Student: The target is a four-helix bundle copper-binding protein from a Chloroflexota bacterium.

Target sequence: MPQNTQNQGNQPGQVEIQQCIRDCMNCYHVCLQTAKACQQAGGEHARQEHIWMLHDCADMCQAAAHFLEHSNPLYGYVTSAAAQITNHTGEQCALMGDDDCANACKTASWSLQQVSKMVAF

Starting nanobody sequence: QLQLVESGGGLVQAGGSLRLSCTASGSYDEIGWFRQGPGKEREFVAVIEVEDGETYYVDSVKGRFTISRDNAKNTLYLQMNSLKSEDTAVYYCAAQEDEDGVGRAYWGKGTRVTVSS

A model of the two together, with the target as the first chain:
């Protein structure tokens, strides 16, 4: 569990963490953009539960990115929850035809699962 | 620890074909391909579920890419046809298993594909 060993700047765990931060922030932005587009489209896209899901997913992605950026030793709890939430959100976006959001969420989900396994509990 | 080793990347002309391989050192529940193009975010490409063989593709590759497995060799393939310059990327093999109720993902180091005009 040595998150900060100072041995080398490019340790494999650090690379995966930085990629996960990028994937999460991309997912955050795409979810917010999708929520705005869904509200403008109306109908099934603008259902309140769907809009809430997109905003909640964005919030979880941002929280996960912050915990990882801060090297918070408890980040595994957040990244594990975020992995499941992004997976579900990605499936719902795919059903709605929002492929960019589905892709961003699925990508974040797999990255979050990877970094969650790097934390020993 | 599940190890994943990709191979088969290279330089190919637009309109051409290439087959990527990923050899896994153990078992998993899902396995697939992701890619990261120059200056772009990593994105999903295709995945196959082991139990029922269901496959999923990002729309941009449907009809052009085919994901498949050789169970005897524990090897995943991605057959890429009708390649376009926008398919240029590092392609990562990734596998997921469900352990103790929490999904775990493993990633390969990637294999580079360059599609030239």
């Amino acid at each position: 569990m040595p998150q900060n060993t100072q041995n080398q700047g490019n340790q494999p765990g650090q690379v995966e963490i930085q990629q996960c931060i990028r994937d999460c922030m991309n997912c955050y932005h795409v979810c917010l953009q999708t929520a705005k587009a869904c509200q403008q489209a109306g109908g099934e896209h603008a259902r309140q539960e769907h809009i809430w899901m997109l905003h909640d997913c964005a919030d979880m992605c941002q929280a996960a990115a912050h915990f990882l950026e801060h090297s918070n030793p408890l980040y595994g709890y957040v990244t594990s929850a975020a992995a499941q939430i992004t997976n579900h959100t990605g499936e719902q976006c795919a059903l709605m035809g929002d492929d960019d959001c589905a892709n961003a969420c699925k990508t974040a989900s797999w990255s979050l699962q990877q970094v969650s396994k790097m934390v020993a509990f | 620890q599940l190890q994943l080793v990709e191979s088969g990347g290279g330089l190919v002309q637009a309109g051409g074909s290439l087959r990527l391989s990923c050899t896994a050192s153990g078992s998993y529940d899902e396995i697939g391909w992701f890619r990261q193009g120059p200056g772009k975010e990593r994105e999903f490409v295709a995945v196959i579920e082991v139990e029922d063989g269901e496959t999923y593709y990002v729309d941009s590759v449907k009809g052009r890419f085919t994901i498949s497995r050789d169970n005897a060799k524990n090897t995943l393939y991605l057959q890429m046809n009708s390649l376009k310059s926008e398919d240029t990327a590092v392609y990562y093999c990734a596998a997921q298993e469900d352990e103790d109720g929490v999904g775990r993902a493993y990633w390969g180091k990637g294999t580079r594909v360059t599609v030239s005009s």

All structures and outcomes here are computed predictions, and none is a measurement.

With each chain numbered sequentially, what does Val102Ile/Arg104Trp do to the binder?

Tutor: Predicted affinity decreases. In the starting design, our reference, binder Arg104 rests against target Lys117, while Val102 has no stable partner. The candidate cannot be placed reliably on the target, so the effects of the slightly larger isoleucine and the bulky tryptophan cannot be separated.

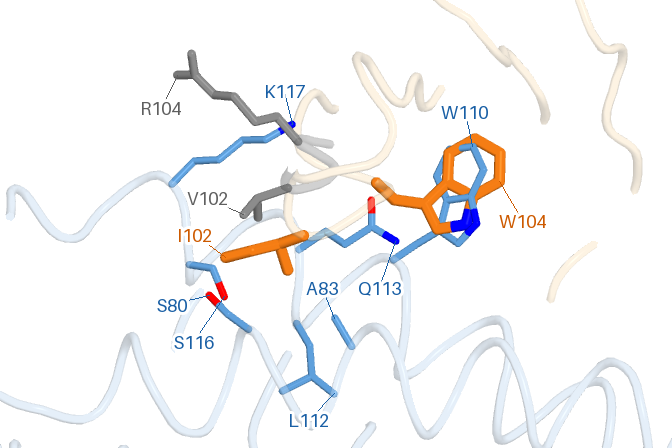
Val102Ile/Arg104Trp overlaid on the reference pose, with old side chains gray, new ones orange and target residues, including Trp110, Gln113 and Lys117, blue. The close-ups each come from a single predicted structure, whose polar contacts are dashed; the text counts only contacts that most of the models share.

Student: What about Ala105Ser?

Tutor: Computed binding goes up, and this candidate becomes the reference. Binder Ala105 lies against target Trp110, Gln113 and Gln114. Serine keeps the Trp110 contact and adds hydrogen bonds to the backbone of Trp110 and Gln114. Its hydroxyl probably helps by gripping the target helix while adding little bulk.

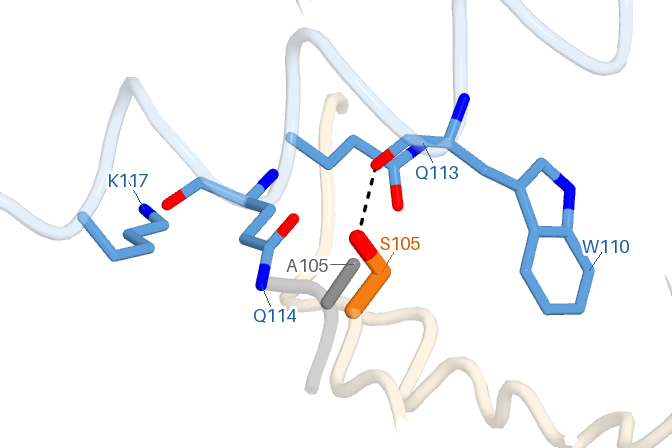
Ala105Ser beside target Trp110, Gln113, Gln114 and Lys117.

Student: How does Gln96Asn fare?

Tutor: Predicted affinity decreases sharply. Binder Gln96 sits against target Trp110, and with asparagine no dependable binding arrangement emerges. The amide is retained on a chain one carbon shorter, which may leave it badly positioned beside the tryptophan ring.

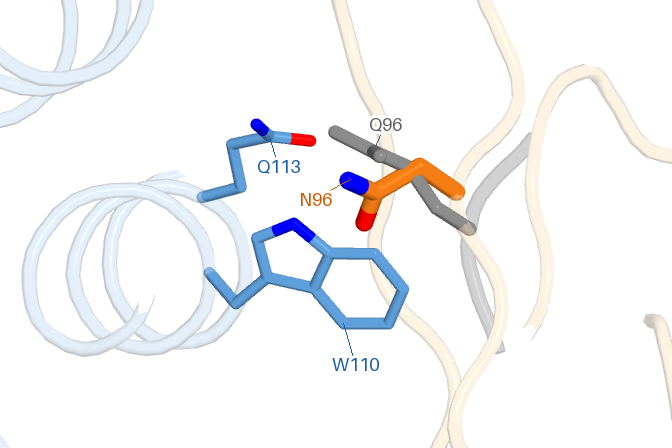
Gln96Asn with target Trp110 and Gln113.

Student: And Glu30Leu/Glu51Ser/Gln96Ser?

Tutor: Computed binding goes down a long way. Binder Glu30 and Gln96 both touch target Trp110 in the reference, whereas Glu51 makes no lasting contact. The candidate alters two neighbours of that ring and removes two negative charges. Its position on the target is uncertain, and no single edit can be blamed.

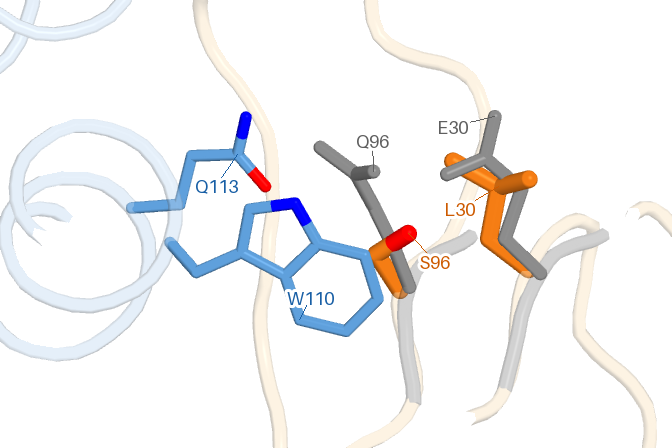
Glu30Leu and Gln96Ser superimposed on the reference pose, near target Trp110 and Gln113.

Student: What happens with Glu30Leu/Gln96Ser/Glu99Pro?

Tutor: There is another large decrease in predicted affinity, with no well-defined complex. Binder Glu99 has no regular target partner to lose, although proline would restrict its loop. Glu51 is intact here, so suspicion falls on the two shared edits next to target Trp110.

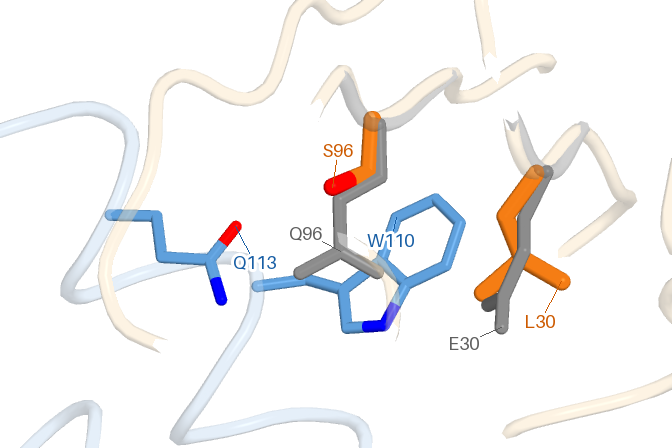
Glu30Leu and Gln96Ser in the reference pose, with target Trp110 and Gln113.

Student: What does Glu30Leu/Glu51Ser/Glu99Pro give?

Tutor: Computed binding again goes down steeply, and the binder finds no settled position even with Gln96 retained. Of the edited residues, only Glu30 steadily contacts the target in the reference, at Trp110. Glu30Leu is common to all three of these combinations, suggesting that branched, nonpolar leucine is a poor substitute for glutamate there.

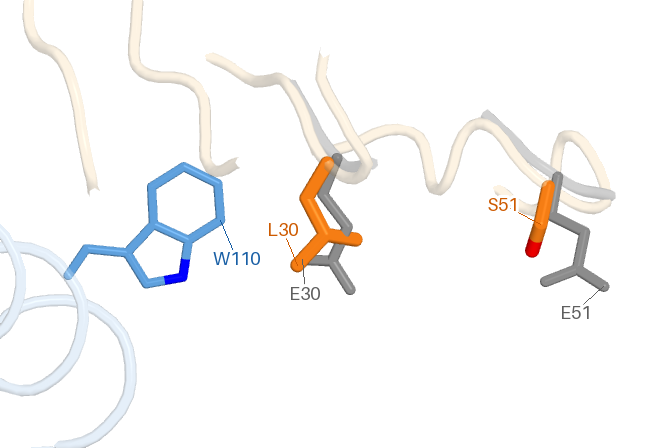
Glu30Leu and Glu51Ser laid over the reference pose, with target Trp110.

Student: How about Ala94Val/Arg104Tyr/Ser105Arg?

Tutor: Predicted affinity decreases greatly. In the reference, binder Ala94 and Ser105 are small residues against target Trp110, and Arg104 meets target Lys117. Valine and arginine may crowd the tryptophan, and the hydrogen-bonding hydroxyl at 105 is gone. Without a trustworthy model of the new complex, these remain possible causes only.

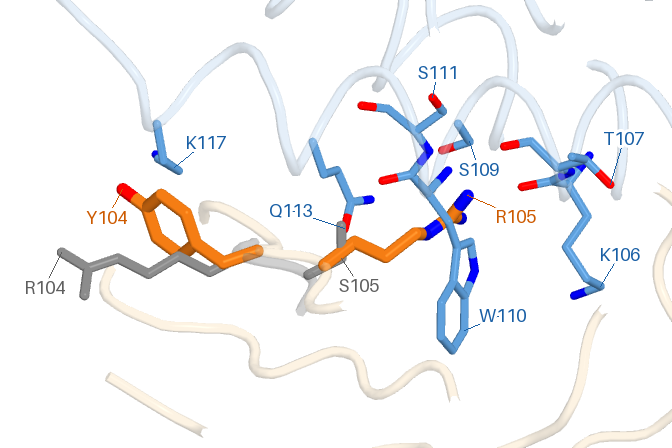
Arg104Tyr and Ser105Arg mapped onto the reference pose, near target Trp110, Gln113 and Lys117.

Student: What is the effect of Glu30Met/Arg104Pro/Ser105Ile?

Tutor: Computed binding goes far down, leaving the new contacts unresolved. All three original residues touch the target: Glu30 and Ser105 at Trp110, and Arg104 at Lys117. Isoleucine cannot form serine's side-chain hydrogen bonds, proline constrains the backbone, and methionine removes a charge. Any of these could contribute.

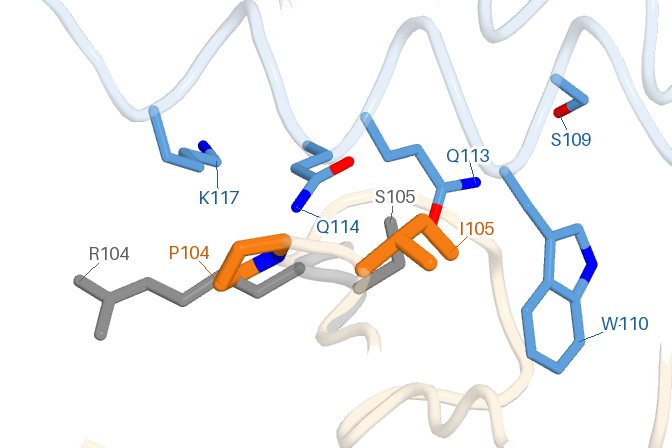
Arg104Pro and Ser105Ile overlaid on the reference pose, beside target Trp110, Gln113, Gln114 and Lys117.

Student: And Glu51Ser/Gln96Ser/Glu99Pro?

Tutor: Predicted affinity increases, so these three edits join Ser105 in the reference. Binder Ser96 still touches target Trp110 and makes a hydrogen bond to Gln113. Pro99 gains a backbone hydrogen bond to target Asn87, perhaps because it holds the loop in a suitable shape. Ser51, like the glutamate before it, has no persistent contact.

The gain belongs to the three together. Each pair of them fares badly alongside Glu30Leu, which strengthens the inference that leucine is the harmful edit in those candidates.

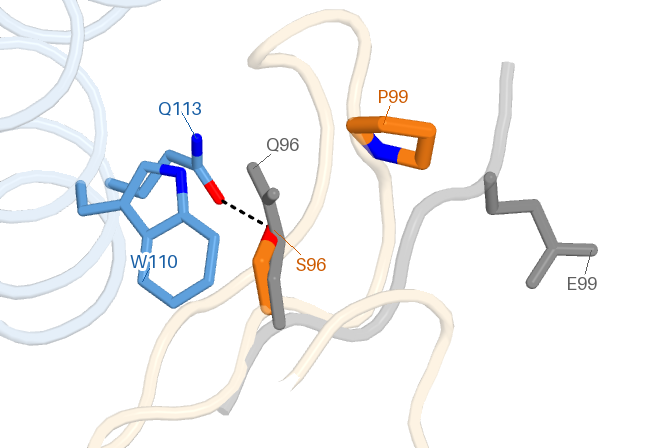
Gln96Ser and Glu99Pro, shown with target Trp110 and Gln113.

Student: What comes of Glu30Tyr/Ala94Ile/Val102Tyr?

Tutor: Computed binding goes down markedly. Binder Glu30 and Ala94 both border target Trp110, and in the current reference Val102 touches target Gln84 and forms a backbone hydrogen bond with Lys117. Three larger side chains may overfill these sites, though the candidate's placement is too uncertain to show it.

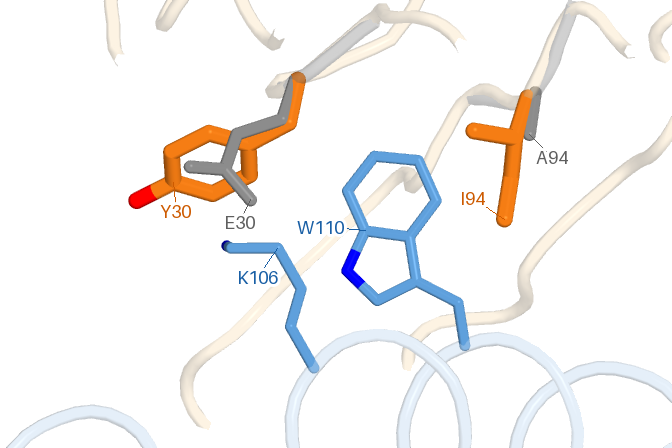
Glu30Tyr and Ala94Ile superimposed on the reference pose, with target Lys106 and Trp110.

Student: How does Gly32Phe/Ala95Leu/Gly103Phe do?

Tutor: Predicted affinity decreases by a wide margin, and no clear binding mode remains. Binder Gly32 and Ala95 only graze target Trp110, as Gly103 does Gln113 and Lys117. Such light contact need not mean there is room to fill. Large side chains could clash or disturb the nanobody's own shape, especially in place of flexible glycines.

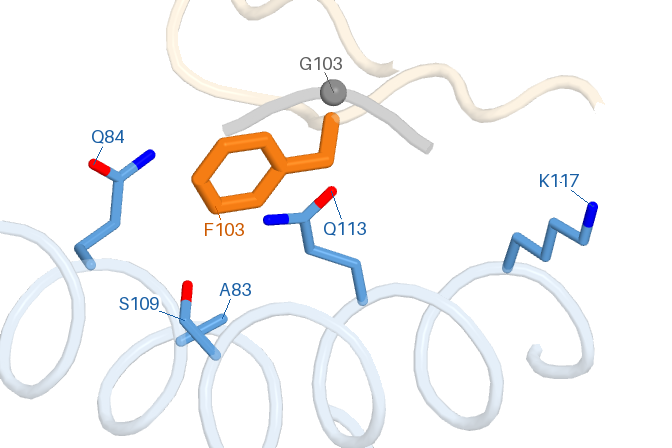
Gly103Phe among target Ala83, Gln84, Ser109, Gln113 and Lys117.

Student: What about Glu30Leu/Val102Ile?

Tutor: Computed binding goes down heavily. The edits affect binder Glu30, next to target Trp110, and Val102, which contacts Gln84 and Lys117. No reliable complex is predicted. This fits the earlier suspicion of Leu30, but Ile102 also appears in a losing candidate and may share the blame.

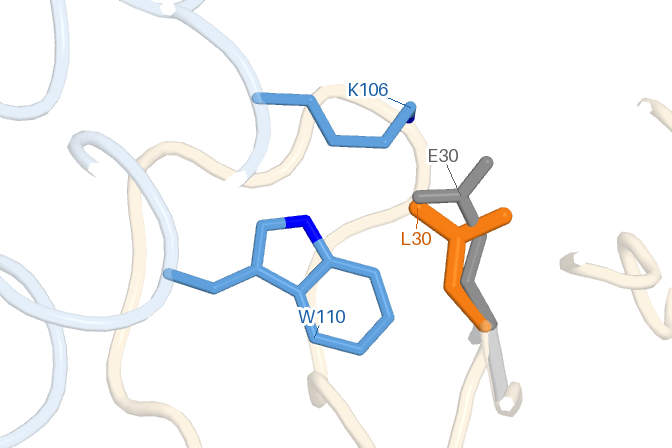
Glu30Leu placed in the reference pose, near target Lys106 and Trp110.

Student: What does Asp29Glu/Val102Asn do?

Tutor: Computed binding goes up, and both edits are carried into the reference. Binder position 29 has no consistent target contact before or after. Asn102 stays against target Gln84, although the backbone hydrogen bond to Lys117 disappears. Elsewhere, binder Asp100 no longer lies close to the similarly charged target Glu91.

Less repulsion may explain the gain, and a polar amide may suit Gln84 better than valine does. Neither edit is tested alone, so neither can take the credit.

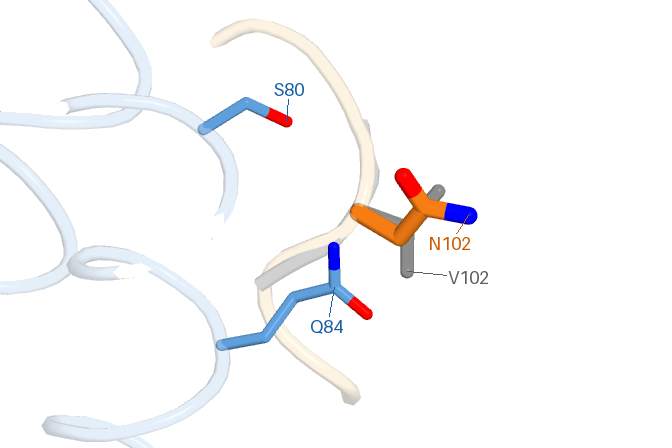
Val102Asn next to target Ser80 and Gln84.

Student: And Ala94Thr/Asp98Thr/Arg104Glu?

Tutor: Predicted affinity decreases substantially. Binder Ala94 abuts target Trp110, Asp98 just brushes Gln113, and Arg104 lies along Lys117. Glutamate might be expected to attract that lysine, yet the candidate has no convincing bound position. Branching at 94 or the loss of arginine's long side chain could outweigh any attraction.

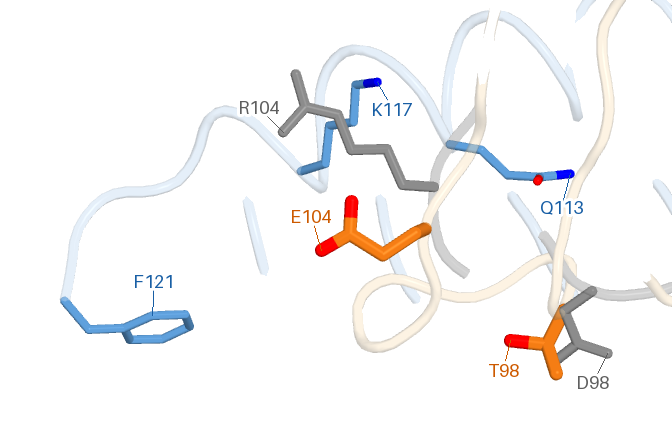
Asp98Thr and Arg104Glu with target Gln113, Lys117 and Phe121.

Student: How does Ser96His fare?

Tutor: Computed binding goes down sharply. Binder Ser96 touches target Trp110 and hydrogen-bonds to Gln113, while histidine leaves the complex poorly defined. Size alone is not the explanation, since glutamine is accommodated here and the smaller asparagine is not. Asparagine and histidine both carry a flat polar group near the backbone, which may fit worse than a compact hydroxyl or a longer, flexible chain.

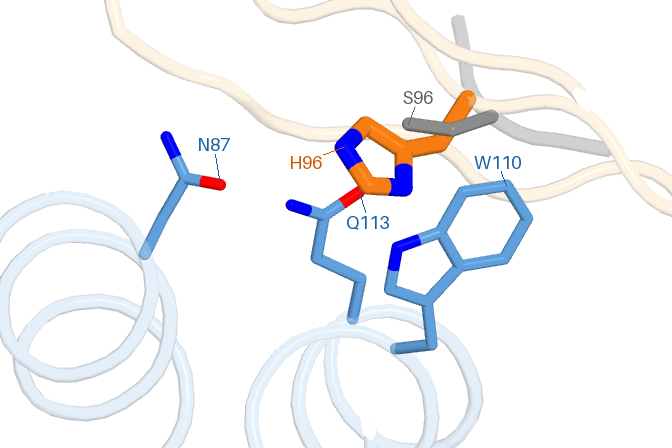
Ser96His beside target Asn87, Trp110 and Gln113.

Student: What happens with Ala94Tyr?

Tutor: Predicted affinity decreases steeply. The methyl group of binder Ala94 sits against target Trp110, and with tyrosine the binder has no dependable placement. The new ring probably takes space that the tryptophan needs. That reading also fits the losses with valine, isoleucine and threonine here, although those come with other edits.

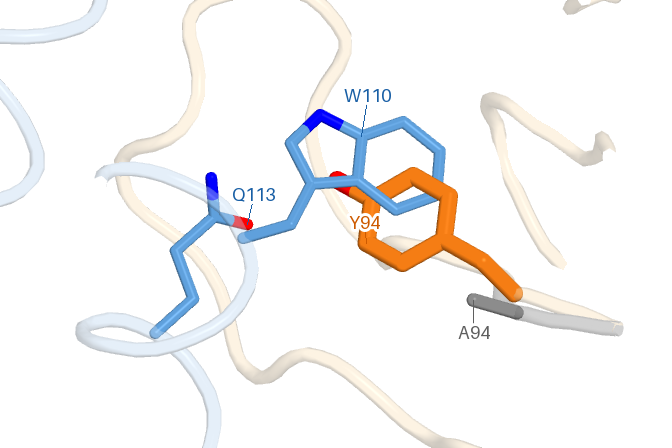
Ala94Tyr overlaid on the reference pose, with target Trp110 and Gln113.

Student: Which design is best overall?

Tutor: It carries Asp29Glu/Glu51Ser/Gln96Ser/Glu99Pro/Val102Asn/Ala105Ser. Its predicted affinity increases greatly over the start, and its interface is modelled with confidence.

Final sequence: QLQLVESGGGLVQAGGSLRLSCTASGSYEEIGWFRQGPGKEREFVAVIEVSDGETYYVDSVKGRFTISRDNAKNTLYLQMNSLKSEDTAVYYCAASEDPDGNGRSYWGKGTRVTVSS

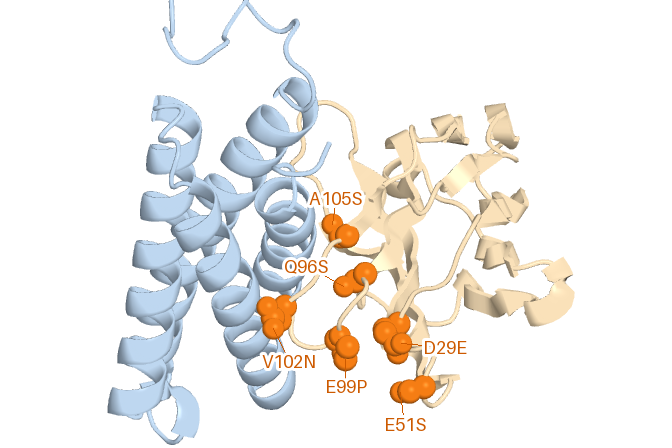
The whole final complex, with the target pale blue, the binder pale orange and side chains that differ from the start as orange spheres.

Student: What does this target want from a binder?

Tutor: The predictions favor a close fit around target Trp110. Binder Phe34, Val47 and Trp107 provide aromatic and nonpolar surface there, joined by Glu30 and a small Ala94. Small hydroxyl side chains suit the neighbouring sites: Ser96 hydrogen-bonds to target Gln113, and Ser105 to the backbone of Trp110 and Gln114.

Further out, the modelled interface uses binder Arg42 for a salt bridge to target Asp23 and a hydrogen bond to Ser111, and Phe44 for backbone hydrogen bonds to Asn103 and Thr107. In the binder's long loop, Pro99 and Asp100 make backbone hydrogen bonds with target Asn87, polar Asn102 meets Gln84, and Arg104 rests on Lys117.

The predictions disfavor a bulky residue at binder position 94 and asparagine or histidine at 96. On the weaker evidence of combined edits, they also favor retaining Glu30 and Arg104, keeping positions 32, 95, 103 and 105 small, and holding binder Asp100 away from target Glu91.